# Fitting a nanobody to an inorganic diphosphatase

A proline in a surface loop marks this site on a Bacteroidota inorganic diphosphatase, and several side chains of the starting nanobody gather around it. All structures and binding effects described here are inferred by computation, not observed.

Target sequence: MINPWHDVSIGPNSPEYVTGVIEIPKGSKGKYELDKESGMLLLDRVLFSAVHYPANYGFIPQTFCEDHDPLDILIISQIDIPSMTLVKAKVIGVMRMIDGGEADDKIIAVAADDQSVNYYEDISELPPHLMKETHRFFRGL

Starting nanobody: EVQLVESGGGVVQPGGSLRLSCVASRIDVRTNLMAWYRQTPGNQRDWLATIFPGSHLIYADSVKGRFTVSRDNAKNTVYLQMNSLRPEDTALYYCRDGLGNYWGQGTLVTVSS

Co-folded model of the target and the binder:
Amino acid sequence: MINPWHDVSIGPNSPEYVTGVIEIPKGSKGKYELDKESGMLLLDRVLFSAVHYPANYGFIPQTFCEDHDPLDILIISQIDIPSMTLVKAKVIGVMRMIDGGEADDKIIAVAADDQSVNYYEDISELPPHLMKETHRFFRGL
Amino acid sequence: EVQLVESGGGVVQPGGSLRLSCVASRIDVRTNLMAWYRQTPGNQRDWLATIFPGSHLIYADSVKGRFTVSRDNAKNTVYLQMNSLRPEDTALYYCRDGLGNYWGQGTLVTVSS
């Protein structure tokens, strides 16, 4: 059985490029999480109101932080990327977050093979409202 | 401008250990991706490891299990702990601000019997 948490190799050998595993497509009202035991997606909940995921969301496999889950990543693309898709992503920054008194930072990246976004080099180059909306989204979850 | 100063290199026997330091100026190691590379003569720099702002780590397969990255935010310093060193680890070691184009001058590690 393939378990994306552990069985998917890390992508490019560069600090700028990583492989992301998508859990939740952009625009989803469903909060999906990879279930470690089964290797399948678990529907954690359906979001209230008109709130939708602002970008494709997932994790970077086999990243290590003592006593913590793999690193979360938001992958910006012109398309909604299906769950369980491997994406080569160019890291352009970090969105700092606190959840339950603990750091819950999100890696911000663009899909490396999406020419509509792959020219961004830094998070400050994104439309300003996108990051404000994204930060507000995660704060309100 | 951004400056990165590597230190801690030297001569060590196979199986030995060294700890390298990278002291940063005008960039905050707490909030930036920081990375270690190495280079042998006539070759391109090889990526070794990255430490992310949240202290998550990624290692190249060639060093996984032998090398450990850490950081001291108060000293604005990133470390590379190298264990079980092999002759093929002989190289000039660099740190890099992971999204920028700033590099240190490097510190030489020689592993020989």
């Amino acid at each position: 059985m393939i378990n994306p948490w552990h069985d998917v190799s890390i992508g490019p050998n560069s600090p700028e490029y990583v492989t992301g595993v998508i859990e939740i497509p952009k625009g989803s009202k469903g909060k999906y999480e990879l279930d470690k035991e089964s290797g399948m997606l678990l529907l954690d909940r359906v979001l209230f109101s008109a709130v939708h995921y602002p970008a494709n969301y997932g994790f970077i496999p086999q990243t290590f932080c003592e006593d913590h889950d793999p690193l979360d990543i938001l992958i910006i693309s012109q398309i909604d990327i299906p769950s369980m898709t491997l994406v080569k992503a160019k890291v352009i920054g970090v969105m700092r977050m606190i959840d339950g008194g603990e750091a819950d930072d999100k890696i911000i990246a663009v899909a490396a093979d999406d020419q509509s976004v792959n020219y961004y080099e830094d998070i400050s180059e994104l439309p300003p409202h996108l990051m404000k909306e994204t930060h507000r989204f995660f704060r309100g979850l | 401008e951004v400056q990165l100063v590597e230190s801690g290199g030297g001569v060590v026997q196979p199986g030995g250990s060294l700890r390298l330091s990278c002291v940063a100026s005008r960039i905050d190691v707490r909030t930036n991706l920081m990375a270690w590379y190495r280079q042998t003569p006539g070759n391109q720099r090889d990526w070794l490891a990255t430490i992310f702002p949240g202290s998550h780590l990624i290692y190249a397969d060639s060093v996984k299990g032998r090398f450990t990255v850490s950081r001291d935010n108060a000293k604005n310093t990133v470390y590379l702990q190298m264990n079980s060193l092999r002759p093929e680890d002989t190289a000039l070691y660099y740190c890099r601000d992971g999204l920028g184009n700033y590099w240190g001058q490097g510190t030489l590690v020689t592993v020989s019997s």

Residues are numbered sequentially along each chain, not by an antibody scheme. Edits are always to the binder. Each step is compared with the template, the best design so far.

## Around the target's Pro15

Problem 1. L33H changes a CDR1 leucine that grazes the target's Pro15, Val91 and Val94. T50D changes a CDR2 threonine resting on Pro15. Is the pair predicted to weaken binding?

Solution. Yes, it is, and the template stays. No reliable pose emerges. Histidine and charged aspartate probably suit this nonpolar patch poorly, though either could be responsible.

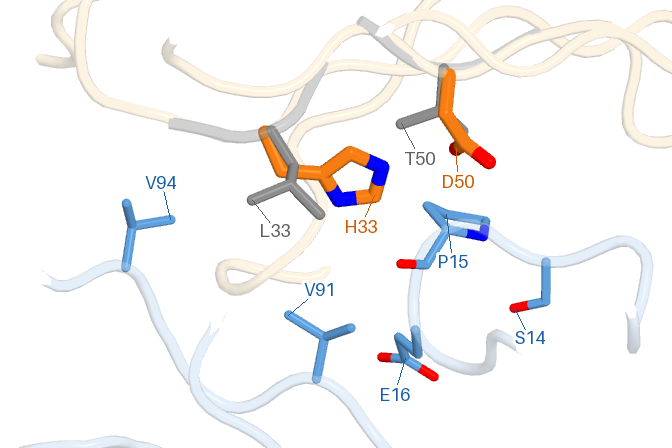
L33H and T50D overlaid on the template's pose near target Pro15, Val91 and Val94, with old side chains gray, new ones orange and target residues blue. In every panel, a dashed line is a polar contact in that particular model; some don't hold up in repeat predictions, and the text doesn't count them.

Problem 2. H56L replaces a CDR2 histidine that contacts the target's Cys65 and Leu71 and hydrogen-bonds to the Asp69 backbone. L99W replaces a CDR3 leucine lying against target Glu16 and Val91. Is this change expected to be favourable?

Solution. No, the prediction is unfavourable, and neither edit is kept. The complex is too uncertain to assign contacts. Leucine's side chain cannot hydrogen-bond, and tryptophan may be too bulky.

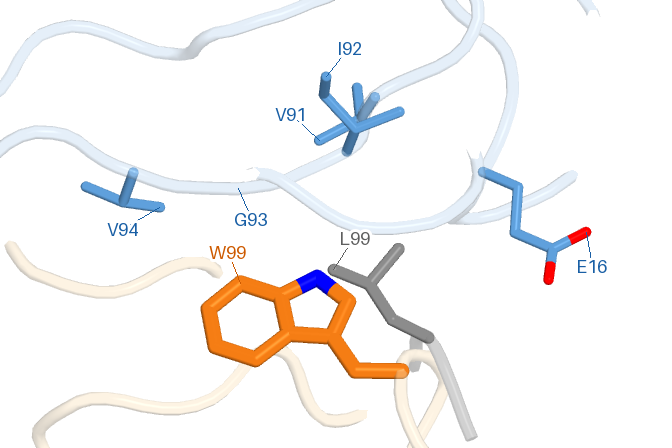
L99W overlaid on the template's pose beside target Glu16, Val91 and Ile92.

Problem 3. G98A adds a methyl group to a CDR3 glycine that brushes the target's Pro15 and Glu16. Does the modelled binder bind better?

Solution. Yes, better, and G98A enters the template. Ala98 itself only skims Pro15, but other contacts shift. Binder Leu33 settles on target Val91, Phe52 trades Ile107 for Val18, Pro53 reaches Ile107, and Thr50 loosens from Pro15. Alanine restricts the backbone more than glycine, so it may help by steadying the loop.

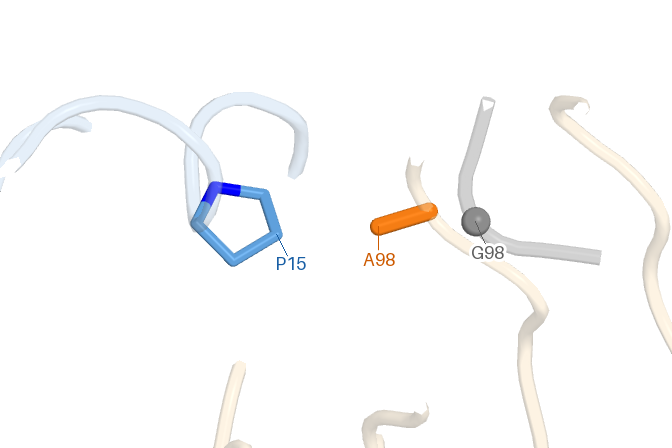
G98A beside target Pro15.

## The target's loops and strand edges

Problem 4. I58N puts a polar amide in place of a CDR2 isoleucine that leans on target Thr63. Is it predicted to be a gain-of-affinity substitution?

Solution. No, computed affinity is about the same, so the template keeps isoleucine. Asn58 makes no lasting target contact, and binder His56 also leaves Thr63. Packing there apparently contributes little.

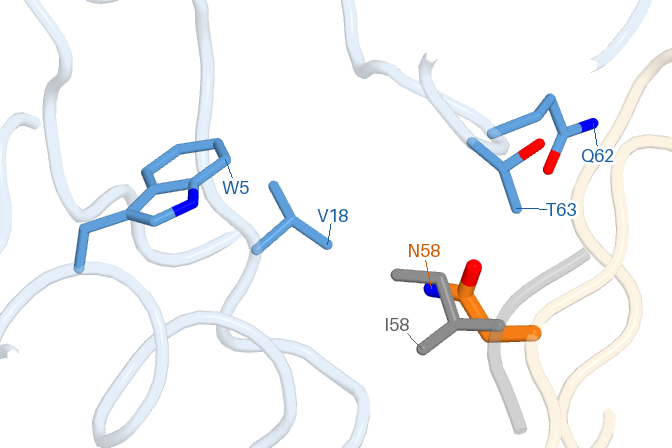
I58N with target Trp5, Val18, Gln62 and Thr63.

Problem 5. T31W enlarges a CDR1 threonine that sits against the target's Arg96. T50I replaces the threonine now just brushing Pro15. Do they weaken binding in the model?

Solution. Yes, they do, and both are dropped. The variant has no dependable pose. Both edits add nonpolar bulk, for which one or both positions may lack room.

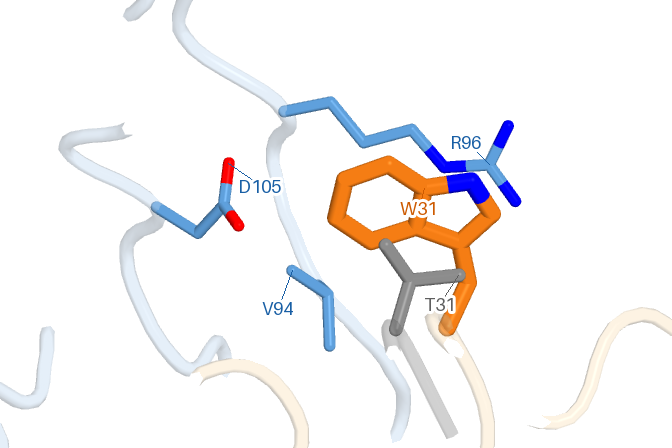
T31W near target Val94, Arg96 and Asp105.

Problem 6. R30K alters a CDR1 arginine that forms a salt bridge with target Asp105 but lies near the like-charged target Arg96. L99Y alters the leucine now resting on Val91 and Ile92. Could you say whether the predicted effect is favourable?

Solution. It is strongly unfavourable, and the template stands. No trustworthy pose is found. Lysine keeps the positive charge, while tyrosine brings a large ring to the target's strand and may crowd it.

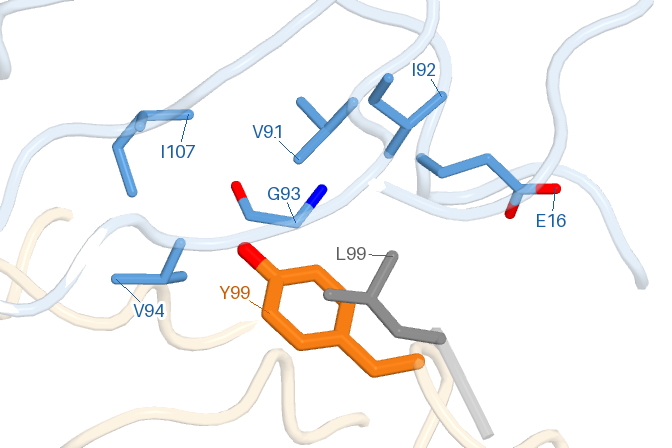
L99Y overlaid on the template's pose near target Glu16, Val91, Ile92 and Val94.

Problem 7. R30H now accompanies L99Y, again replacing the arginine near target Asp105 and Arg96 and the leucine on Val91 and Ile92. Is binding expected to be better?

Solution. No, the prediction is far worse, and the pair is discarded. The pose is again uncertain. Suspicion falls on the shared tyrosine, although both steps also remove Arg30.

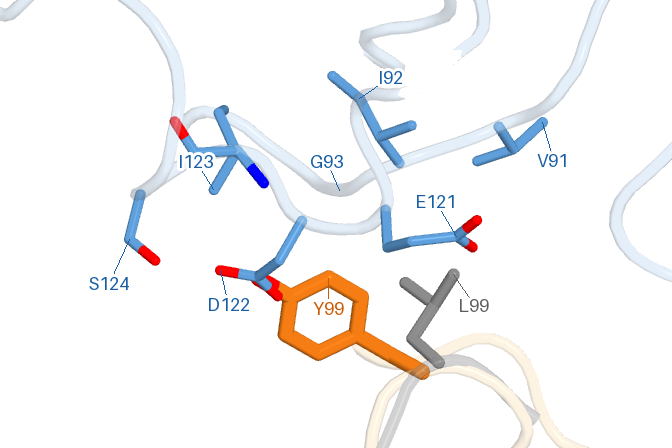
L99Y overlaid on the template's pose with target Val91, Ile92, Gly93 and Glu121 to Ser124.

Problem 8. H56V removes the histidine that contacts target Thr63, Pro70 and Leu71 and bonds to the Asp69 backbone. R96K changes the binder's own Arg96, in CDR3, which skims target Pro12 through Pro15. Is this a predicted gain in affinity?

Solution. No, computed affinity falls sharply, and the template is unchanged. No pose is convincing. Like leucine in step 2, valine cannot supply a side-chain hydrogen bond, but the lysine may contribute too.

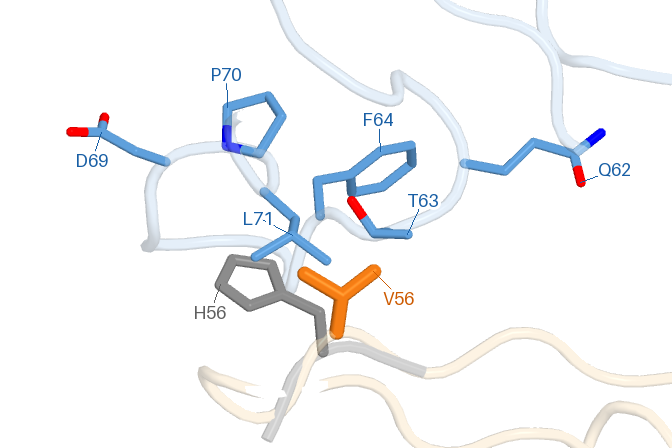
H56V overlaid on the template's pose near target Thr63, Asp69, Pro70 and Leu71.

Problem 9. T50S trims the threonine at the edge of target Pro15. L57D replaces a CDR2 leucine in light contact with target Gln62 and Thr63. Should we expect weaker binding?

Solution. Yes, predicted binding is much weaker, and neither edit stays. The binder cannot be placed with confidence. Losing a methyl beside the proline could matter, as could adding negative charge near a loop already rich in acidic residues.

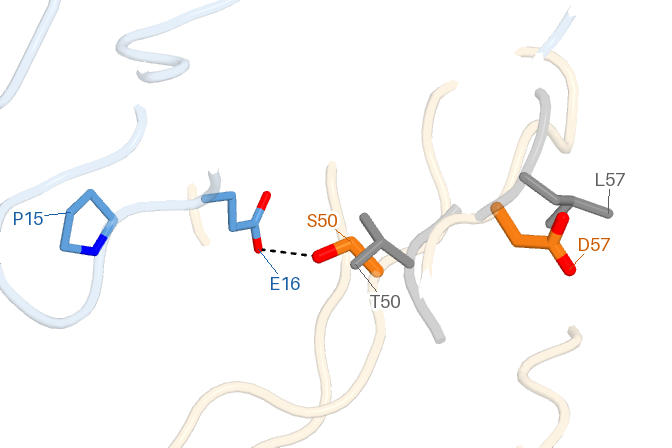
L57D and T50S, with target Pro15 and Glu16.

## The nonpolar patch and its charged rim

Problem 10. R30E reverses the charge of the arginine near target Arg96 and Asp105. L33I reshapes the leucine lying on target Glu16 and Val91. Is the computed change favourable?

Solution. Yes, favourable, and both edits join the template. Glu30 forms a salt bridge with target Arg96, and Ile33 rests on Val94. Binder Thr50 regains Pro15, Phe52 returns from Val18 to Ile107, and framework Lys64 hydrogen-bonds to Gln62. Pro53 loses Ile107, and Leu99 loses Ile92. Relief of charge repulsion is a plausible cause, but so is the new packing.

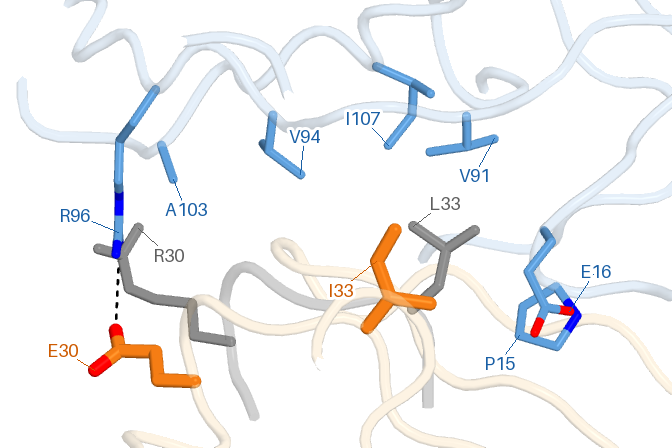
L33I and R30E with target Pro15, Val91, Val94 and Arg96.

Problem 11. F52W enlarges the CDR2 ring that touches target Leu71 and Ile107. I58V shortens the isoleucine against target Ile10 and Thr63. Does the binder bind better in the prediction?

Solution. Yes, far better, and this becomes the template. Trp52 keeps the old contacts and adds Pro15, Val18, Ile60 and Val91, while Val58 retains Ile10 and Thr63. Binder Arg96 gains packing with Glu16 and Leu99 regains Ile92, though His56 loses Pro70 and Lys64 its hydrogen bond. The larger ring probably fills a hydrophobic pocket more completely, although neither edit is tested alone.

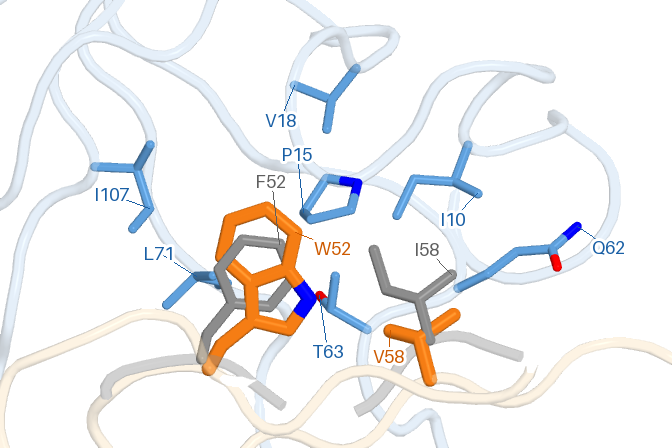
F52W and I58V among target Ile10, Pro15, Val18, Thr63, Leu71 and Ile107.

Problem 12. R96D replaces the binder arginine that lies along target Glu16 and forms a salt bridge with it. L99A shrinks the leucine on target Ile92 and Gly93. Do these edits raise predicted affinity?

Solution. No, they greatly reduce it, and the template holds. No credible pose remains. Aspartate would be expected to repel Glu16, and alanine may be too short to reach the strand.

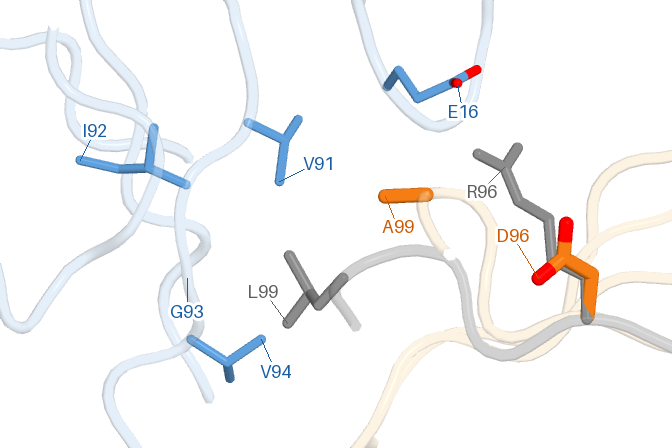
L99A and R96D overlaid on the template's pose near target Glu16, Val91, Ile92 and Gly93.

Problem 13. I33V shortens the isoleucine touching target Pro15 and Val94. T50S shortens the threonine against Pro15. Does modelled binding weaken?

Solution. Yes, greatly, so both are set aside. Val33 keeps Pro15 but loses Val94, and Ser50 merely grazes Ser14. Binder Leu99 loses Ile92, while Trp47 gains Ser14 and His56 gains Pro70. Each edit removes just one carbon, which suggests that the fit around the proline needs to be close.

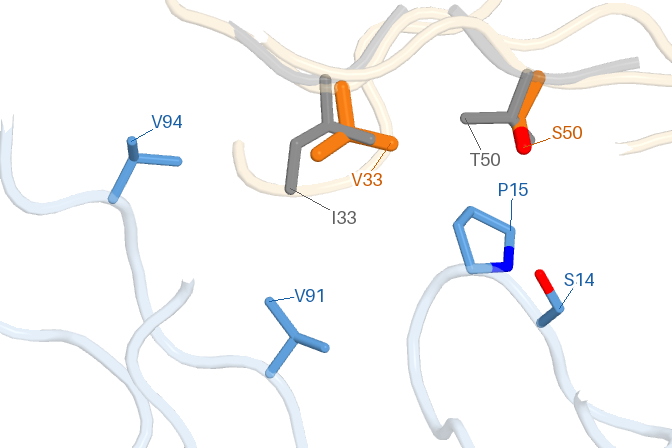
I33V and T50S near target Ser14, Pro15, Val91 and Val94.

## Beside the target's Phe64

Problem 14. S55G removes a CDR2 side chain with no consistent target contact. L57Y replaces the leucine that brushes target Gln62. Is the pair predicted to be favourable?

Solution. Yes, favourable, and both are carried forward. Tyr57 lies against target Phe64, and their backbones share a hydrogen bond, as Leu57 and Phe64 did at the start. Gly55 skims Phe64 and Cys65, and binder His56 gains Phe64, Cys65 and Pro70. In CDR3, Arg96 loses packing with Glu16, and Leu99 leaves Ile92 and Gly93. Aromatic packing and glycine's flexibility may together seat CDR2 more closely.

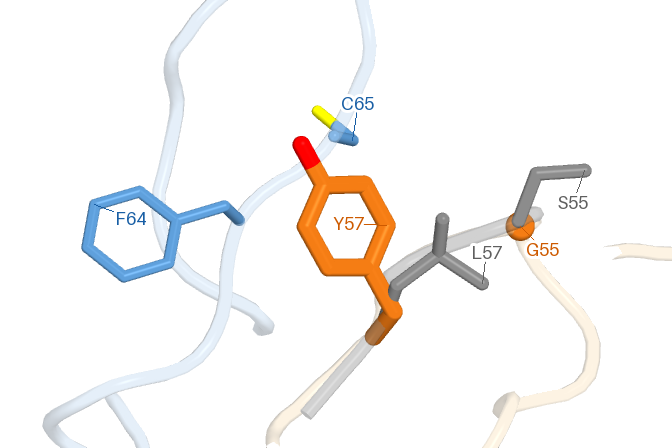
L57Y and S55G beside target Phe64 and Cys65.

Problem 15. Y57R replaces the tyrosine that rests on target Phe64 and bonds to its backbone. Is the binder expected to bind better?

Solution. No, the prediction is far worse, and tyrosine stays. Arg57 only grazes Gln62, having lost both interactions with Phe64. A salt bridge from binder Glu30 to target Arg96 and contact between Leu99 and Gly93 do not compensate. Arginine has the same backbone groups, so the tyrosine ring probably helps hold them in place.

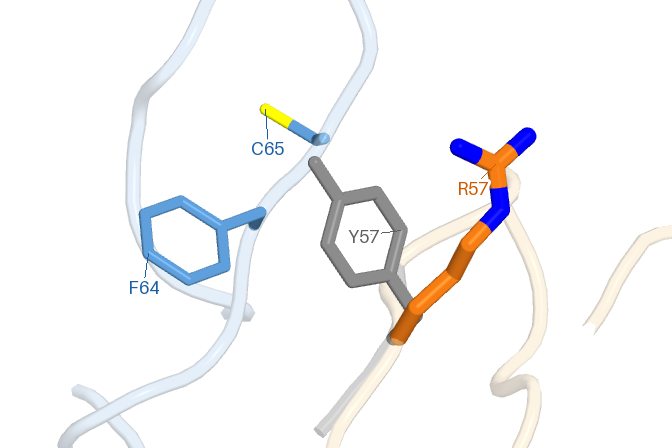
Y57R beside target Phe64 and Cys65.

## What the target wants

The best design comes from step 14 and carries R30E, L33I, F52W, S55G, L57Y, I58V and G98A. Its modelled interface is confident, and it is predicted to bind far better than the start.

Final nanobody: EVQLVESGGGVVQPGGSLRLSCVASRIDVETNIMAWYRQTPGNQRDWLATIWPGGHYVYADSVKGRFTVSRDNAKNTVYLQMNSLRPEDTALYYCRDALGNYWGQGTLVTVSS

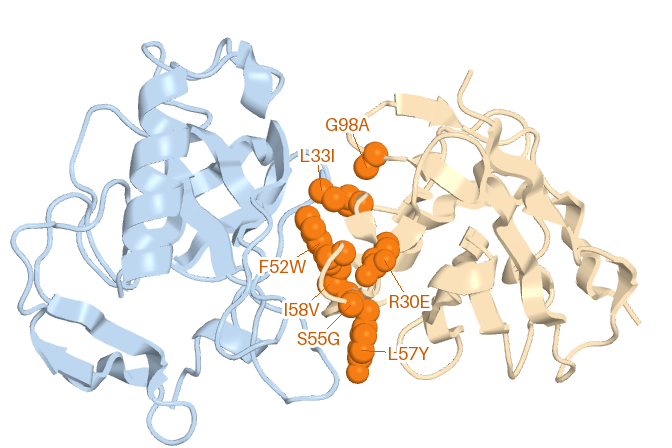
The whole final complex, with the target pale blue, the binder pale orange and side chains that differ from the start as orange spheres.

The predictions favor tryptophan at binder position 52, filling the patch formed by target Pro15, Val18, Ile60, Leu71 and Ile107. They favor modest, close-fitting side chains around it: Ile33, Thr50 and Ala98 against Pro15, Pro53 against Val94, and Leu99 against Val91.

Along the target's Phe64 loop, they favor an aromatic residue at 57, with Gly55 nearby and His56 bonding to the Asp69 backbone. Position 58 appears tolerant. At the rim, binder Arg96 pairs with target Glu16. Glutamate at 30 may suit target Arg96, though that bridge is not a steady feature of the final model.

The predictions argue against charge at 57, nonpolar replacements for His56, aromatic rings or alanine at 99, an acid at 96, and shortening or adding polarity at 33 and 50. Apart from Y57R, these warnings come from paired edits, so each individual preference remains an inference.